The binder covers a largely helical surface of the competence protein ComEA, from unclassified Acidobacteriota, where hydrophobic side chains lie alongside charged ones. It is a 68-residue minibinder with two main helices joined by a loop.

Target sequence, possibly a single domain: MIEDMQQRGAKVSEQEFPVILDYLTTHFLGEALQPLNLNTASQIDLEAAGGLLRREAAAVIRYREQHGRFKTLDDLKNVPGLDFKKIENRRDSLVVM

Starting binder: SEEEIERLARINRRLSKKIRQGDKDLEKEKNDPDESPAPIAFHAFLKALRAIVRFLLVAMGAPPELLQ

Backbone model:
């Protein structure tokens, strides 16, 4: 079955398929793998990609609203109720911009 | 080409790292009443993306060690 698909119309598709798929994977994978910016992240972003409990993500948002933009990742030590070890474990996927 | 295989293999490794992190996070807090469904959905999305990447690597003839 796979060989039949490759041999009939797939020659044209095989030449175009890597280009189209690279475009799709680059755009979707780039979004999935991009660092999470703590100053622009939504609560849902913090829960999903950040791995925070709902209460922790809400605390980050509330702290940012009350105290202004984070300047470093270490500022998150001041967020009440946040397990800072979760931030430490994700330094390579978090940014403060 | 070999450049495309190398790029996809690197992507597979990055996805696998995030999926392992998600596995640990979801197991650690699976009984917490404040757990959000968002990380479950994101984790499933990452697994689907990795399945596509792994399928492409196999289809392009990548050696099995690149699927780690």

All structures and binding outcomes here are computer predictions, not measurements. Each round makes a replacement in the binder and compares it with the working design, the best so far.

## Round 1: E35I

Problem: What does E35I do in the connecting loop?

Solution: It is predicted to be helpful and enters the working design. Both side chains only graze target L53 and R54, so local contacts explain little. Elsewhere, binder V53 gains packing on target L29, while binder D34 loses a hydrogen bond to target R54's backbone.

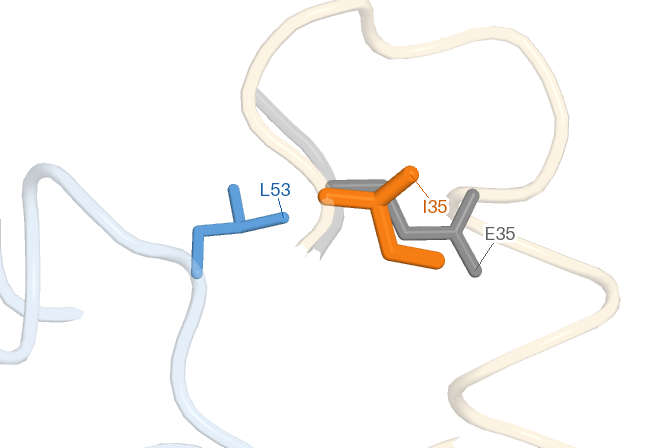
E35I beside target L53, with the old side chain gray, the new one orange and target residues blue. These views use one predicted model apiece and draw its polar contacts as dashes; some don't hold up in repeat predictions, and the text doesn't count them.

## Round 2: A38L

Problem: How does the larger side chain of A38L fare in helix 2?

Solution: The predicted effect is negative. Alanine rests on target A48, and leucine also reaches I44 and E47, but binder P39 loses its hold on A48. The branched side chain may displace its neighbor.

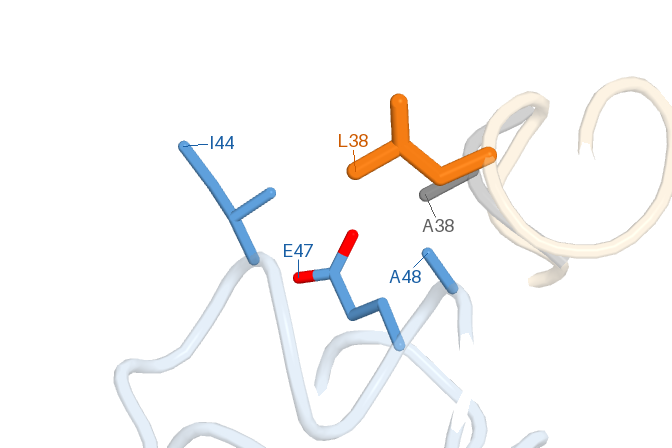
A38L with target I44, E47 and A48.

## Round 3: D32Y

Problem: What follows when D32Y puts a ring in the loop?

Solution: It is predicted to destabilize the complex. Aspartate lies against target L53 and forms a salt bridge with R55. Tyrosine lacks that charge, though its placement is too uncertain to interpret.

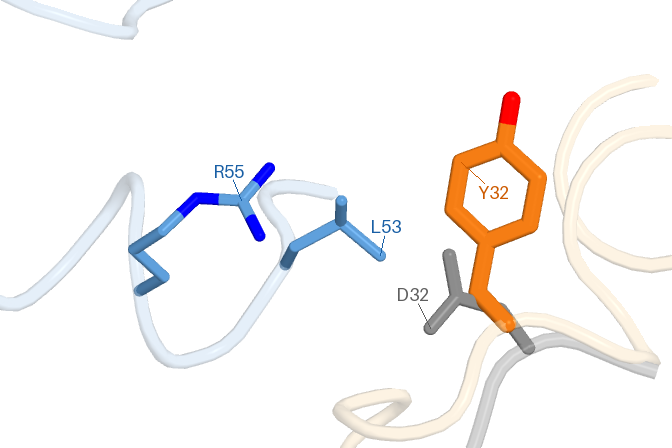
D32Y with target L53 and R55.

## Round 4: K18T

Problem: How does K18T, in helix 1, compare?

Solution: It is inferior by the score. Lysine packs against target L33, probably using its long hydrocarbon stem. The shorter threonine makes no lasting contact, and new packing between binder I11 and target T25 does not compensate.

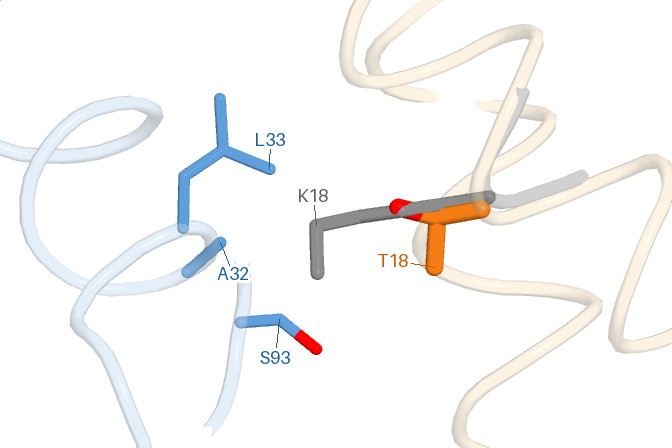
K18T with target A32, L33 and S93.

## Round 5: L49Y

Problem: What happens with L49Y in helix 2?

Solution: It is predicted to be harmful. Leucine packs on target F28 and L29. Tyrosine keeps L29 and hydrogen-bonds to its backbone but gives up F28, and binder V53 loses L29. Hydrophobic fit seems to outweigh the added bond.

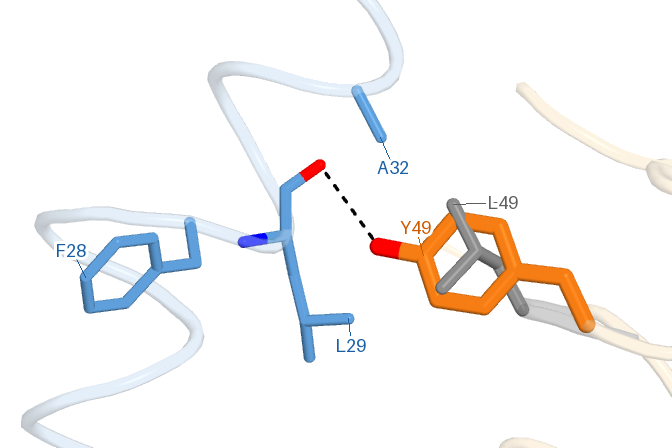
L49Y with target F28, L29 and A32.

## Round 6: A38V

Problem: What about A38V, a modest enlargement in helix 2?

Solution: This replacement is predicted to be damaging. No reliable pose shows what becomes of alanine's contact with target A48. Valine is branched, like leucine, and also favors helices less than alanine does, so either property could contribute.

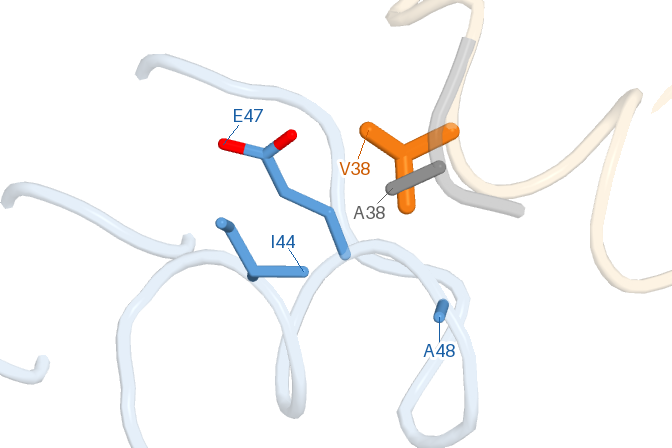
A38V with target I44, E47 and A48.

## Round 7: F42Y

Problem: What does the added hydroxyl of F42Y do in helix 2?

Solution: It is predicted to stabilize the complex, and the working design becomes E35I/F42Y. The ring still sits on target A48 and A49 and now hydrogen-bonds to the backbone of A32. Unlike round 5, the bond costs no packing, which may explain the gain.

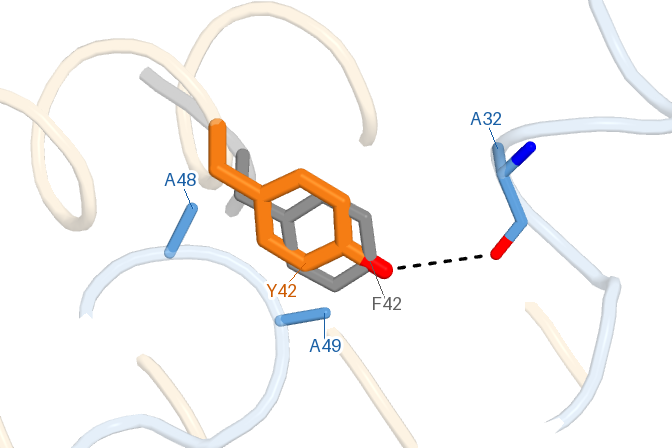
F42Y with target A32, A48 and A49.

## Round 8: D34W

Problem: How does the loop respond to D34W?

Solution: The predicted effect is strongly negative. Aspartate forms a salt bridge with target R55 and a hydrogen bond to its backbone. Tryptophan loses both, along with packing on R54, though it keeps the backbone-to-backbone bond to R54 and still touches R55. Binder K28 also parts from target D83. Bulk appears a poor substitute for charge here.

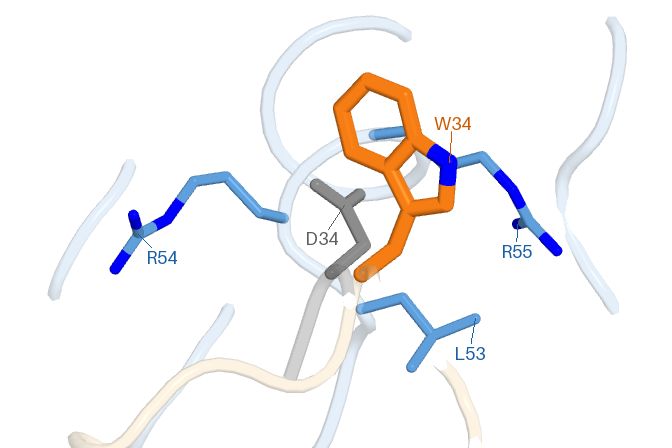
D34W with target L53, R54 and R55.

## Round 9: D32T

Problem: What does a small, neutral side chain bring to the loop in D32T?

Solution: It is predicted to be very damaging. Threonine retains packing on target L53 but loses the R55 salt bridge. Binder D34 loses contacts with target R54 and R55, and binder Q21 leaves target N89. Together with round 3, this suggests that the negative charge anchors the loop.

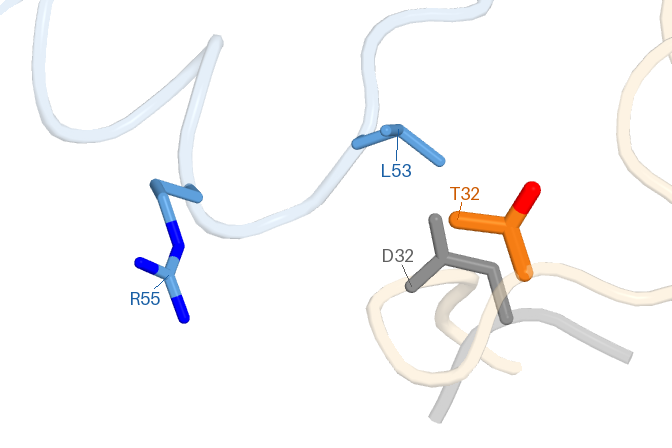
D32T with target L53 and R55.

## Round 10: G61V

Problem: What is the effect of G61V, just past helix 2?

Solution: It is far inferior by the score. Neither residue touches the target consistently, so contacts offer no explanation. Glycine may permit a helix-ending turn that valine cannot easily adopt.

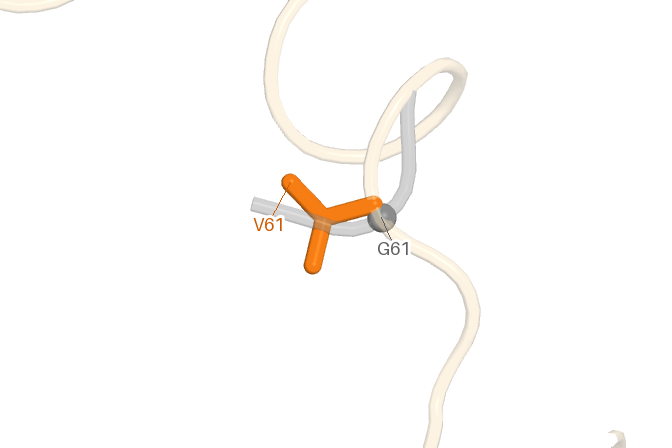
G61V, with no target residue near enough to draw.

## Round 11: A59L

Problem: How does A59L fare near the end of helix 2?

Solution: It is predicted to be tolerated, without gain, and is not kept. Alanine packs on target F17, which leucine only brushes. Binder R7 gains a hydrogen bond to target T25 as binder Y42 loses its bond to target A32, possibly an even trade.

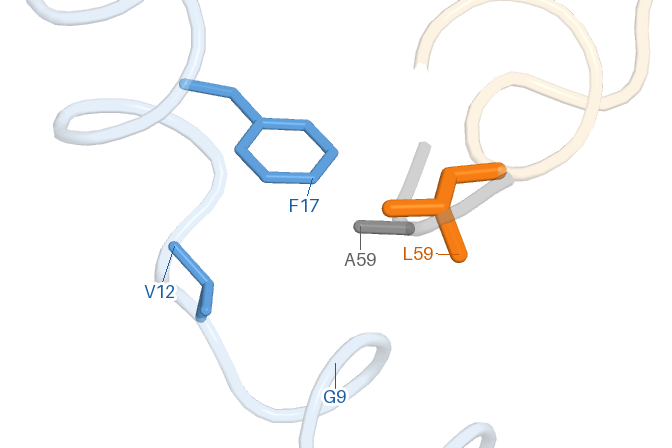
A59L with target G9, V12 and F17.

## Round 12: A59F

Problem: What about an aromatic ring there, A59F?

Solution: The predicted effect is neutral, so alanine stays. Phenylalanine also packs on target F17, and the hydrogen bond from binder Y42 again disappears. Side-chain size seems to matter little here, and that bond may not be the whole explanation for round 7.

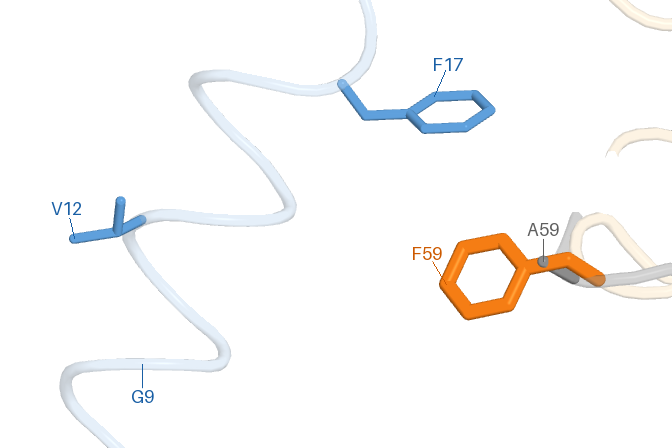
A59F with target G9, V12 and F17.

## Round 13: M60N

Problem: What does the polar replacement M60N do at the end of helix 2?

Solution: It is predicted to be harmless, but brings no advantage and is set aside. Methionine's packing on target F17 vanishes, while binder S36 picks up target R54. The methionine contact appears dispensable.

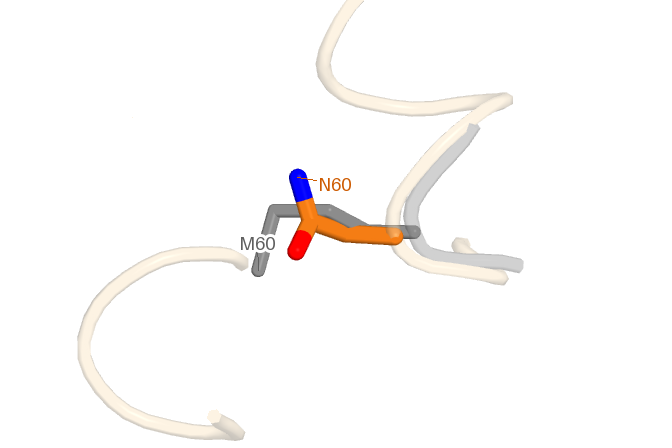
M60N, with the old binder laid onto the new pose and no target residue near enough to draw.

## Round 14: K28L

Problem: What happens when K28L removes a charge from helix 1?

Solution: It is predicted to destabilize the complex. Lysine forms a salt bridge with target D83, whereas leucine finds no stable partner, and binder I11 slips off target L33. An acidic neighbor probably calls for the positive charge.

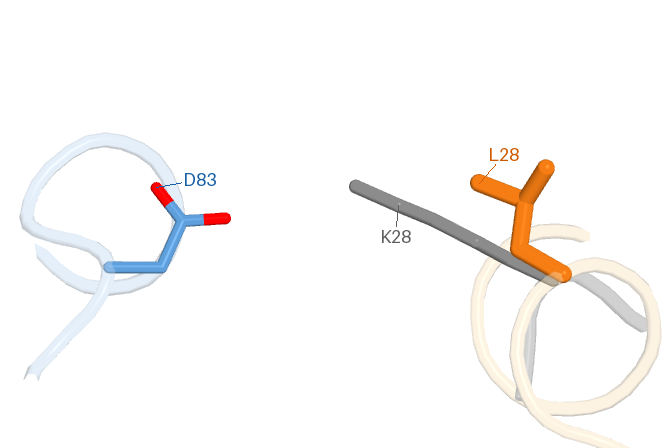
K28L with target D83.

## Round 15: F45K

Problem: How does F45K, a ring exchanged for a charge in helix 2, compare?

Solution: It is predicted to be advantageous, giving the working design E35I/F42Y/F45K. Phenylalanine only skims target F28 and A32, lysine skims just A32, and binder I11 loses target L33. These contacts do not account for the gain.

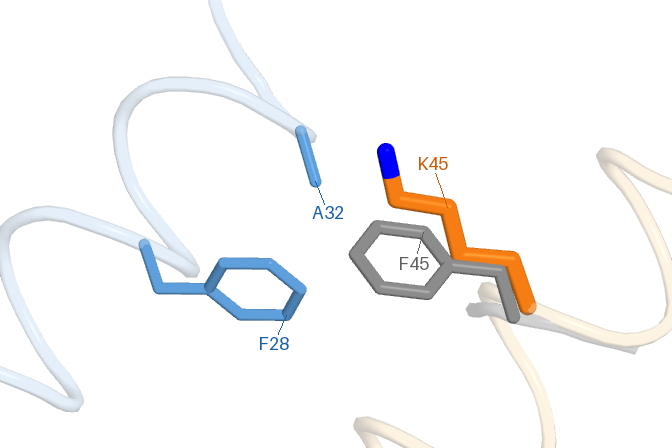
F45K with target F28 and A32.

## Round 16: P39Q

Problem: What does P39Q do early in helix 2?

Solution: It is superior by the score and is carried forward. Proline rests on target E47, while glutamine packs on G51 and hydrogen-bonds to its backbone. Binder S36 takes up packing on target E47, and binder P33 gains a backbone hydrogen bond to target R54, though binder D34 stops packing there. Glutamine's amide plausibly suits the exposed backbone of this target loop.

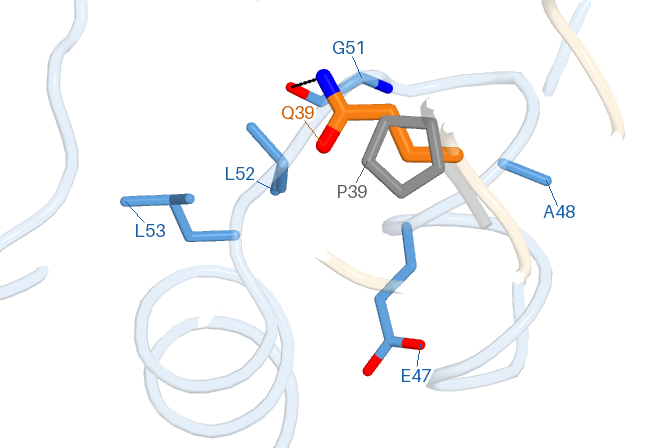
P39Q with target E47, A48, G51, L52 and L53.

## Round 17: A38K

Problem: How does a long, charged side chain fare in helix 2 with A38K?

Solution: It is predicted to be tolerated, no more, so alanine remains. Lysine keeps target A48 and adds I44, and binder I11 regains target L33. Flexibility may let it fit where branched residues fared worse, although the working design has changed since those rounds.

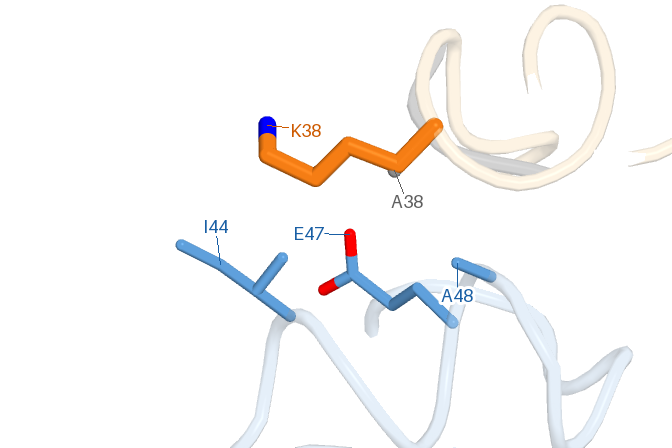
A38K with target I44, E47 and A48.

## Round 18: R14K

Problem: What follows from R14K, which preserves a charge in helix 1?

Solution: The score is essentially unchanged, and arginine stays. Both residues pack on target L33, but only arginine hydrogen-bonds to its backbone. Binder I11 returns to target L33, perhaps offsetting that loss.

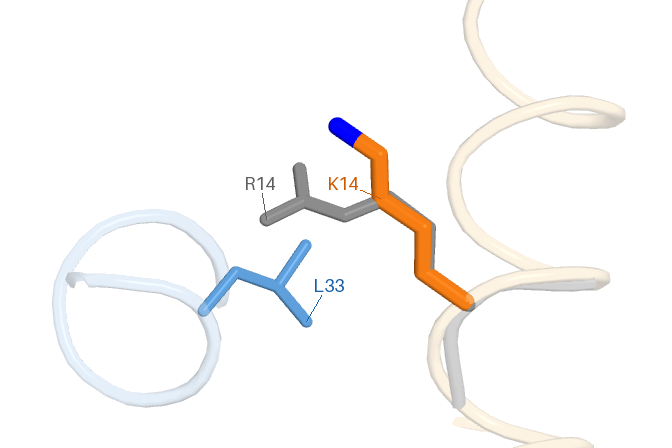
R14K with target L33.

## Round 19: K17L

Problem: What happens when K17L makes a helix 1 position hydrophobic?

Solution: The predicted effect is negligible, and it is not adopted. Lysine's salt bridge with target D92 disappears, and leucine supplies no persistent contact. Compared with round 14, this suggests that salt bridges differ in worth.

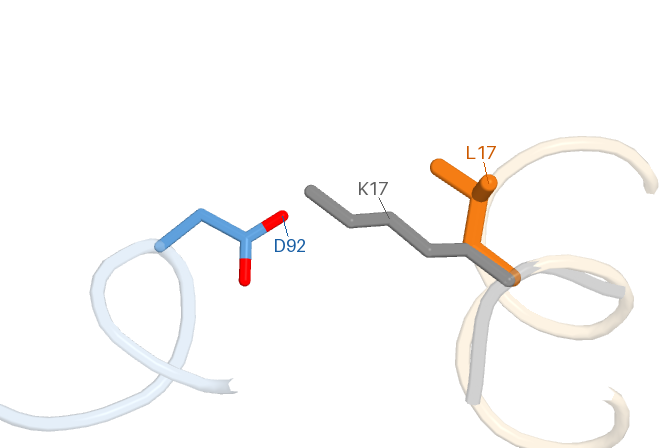
K17L with target D92.

## What the target favors

The best design overall is E35I/P39Q/F42Y/F45K. It is predicted to be far superior to the start, with a confidently modelled interface.

Final binder: SEEEIERLARINRRLSKKIRQGDKDLEKEKNDPDISPAQIAYHAKLKALRAIVRFLLVAMGAPPELLQ

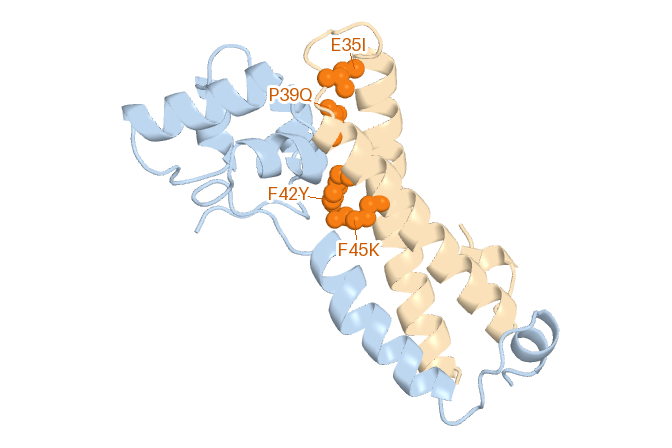
The final complex, with the target pale blue, the binder pale orange and side chains that differ from the start as orange spheres.

The predictions favor acidic binder residues at 32 and 34, facing target R55, and lysine at 28, facing target D83. They favor leucine at binder position 49 against target F28 and L29, and a long side chain at 18 against target L33. Binder Y42 and Q39 combine packing with hydrogen bonds to the target's backbone. Binder I35 and K45 are also preferred, for less clear reasons.

Binder positions 14, 17, 59 and 60 accept the replacements tried, and 38 accepts alanine or lysine. The predictions argue against removing the charges at 28, 32 and 34, shortening 18, placing branched side chains at 38 or tyrosine at 49, and giving up G61 for valine.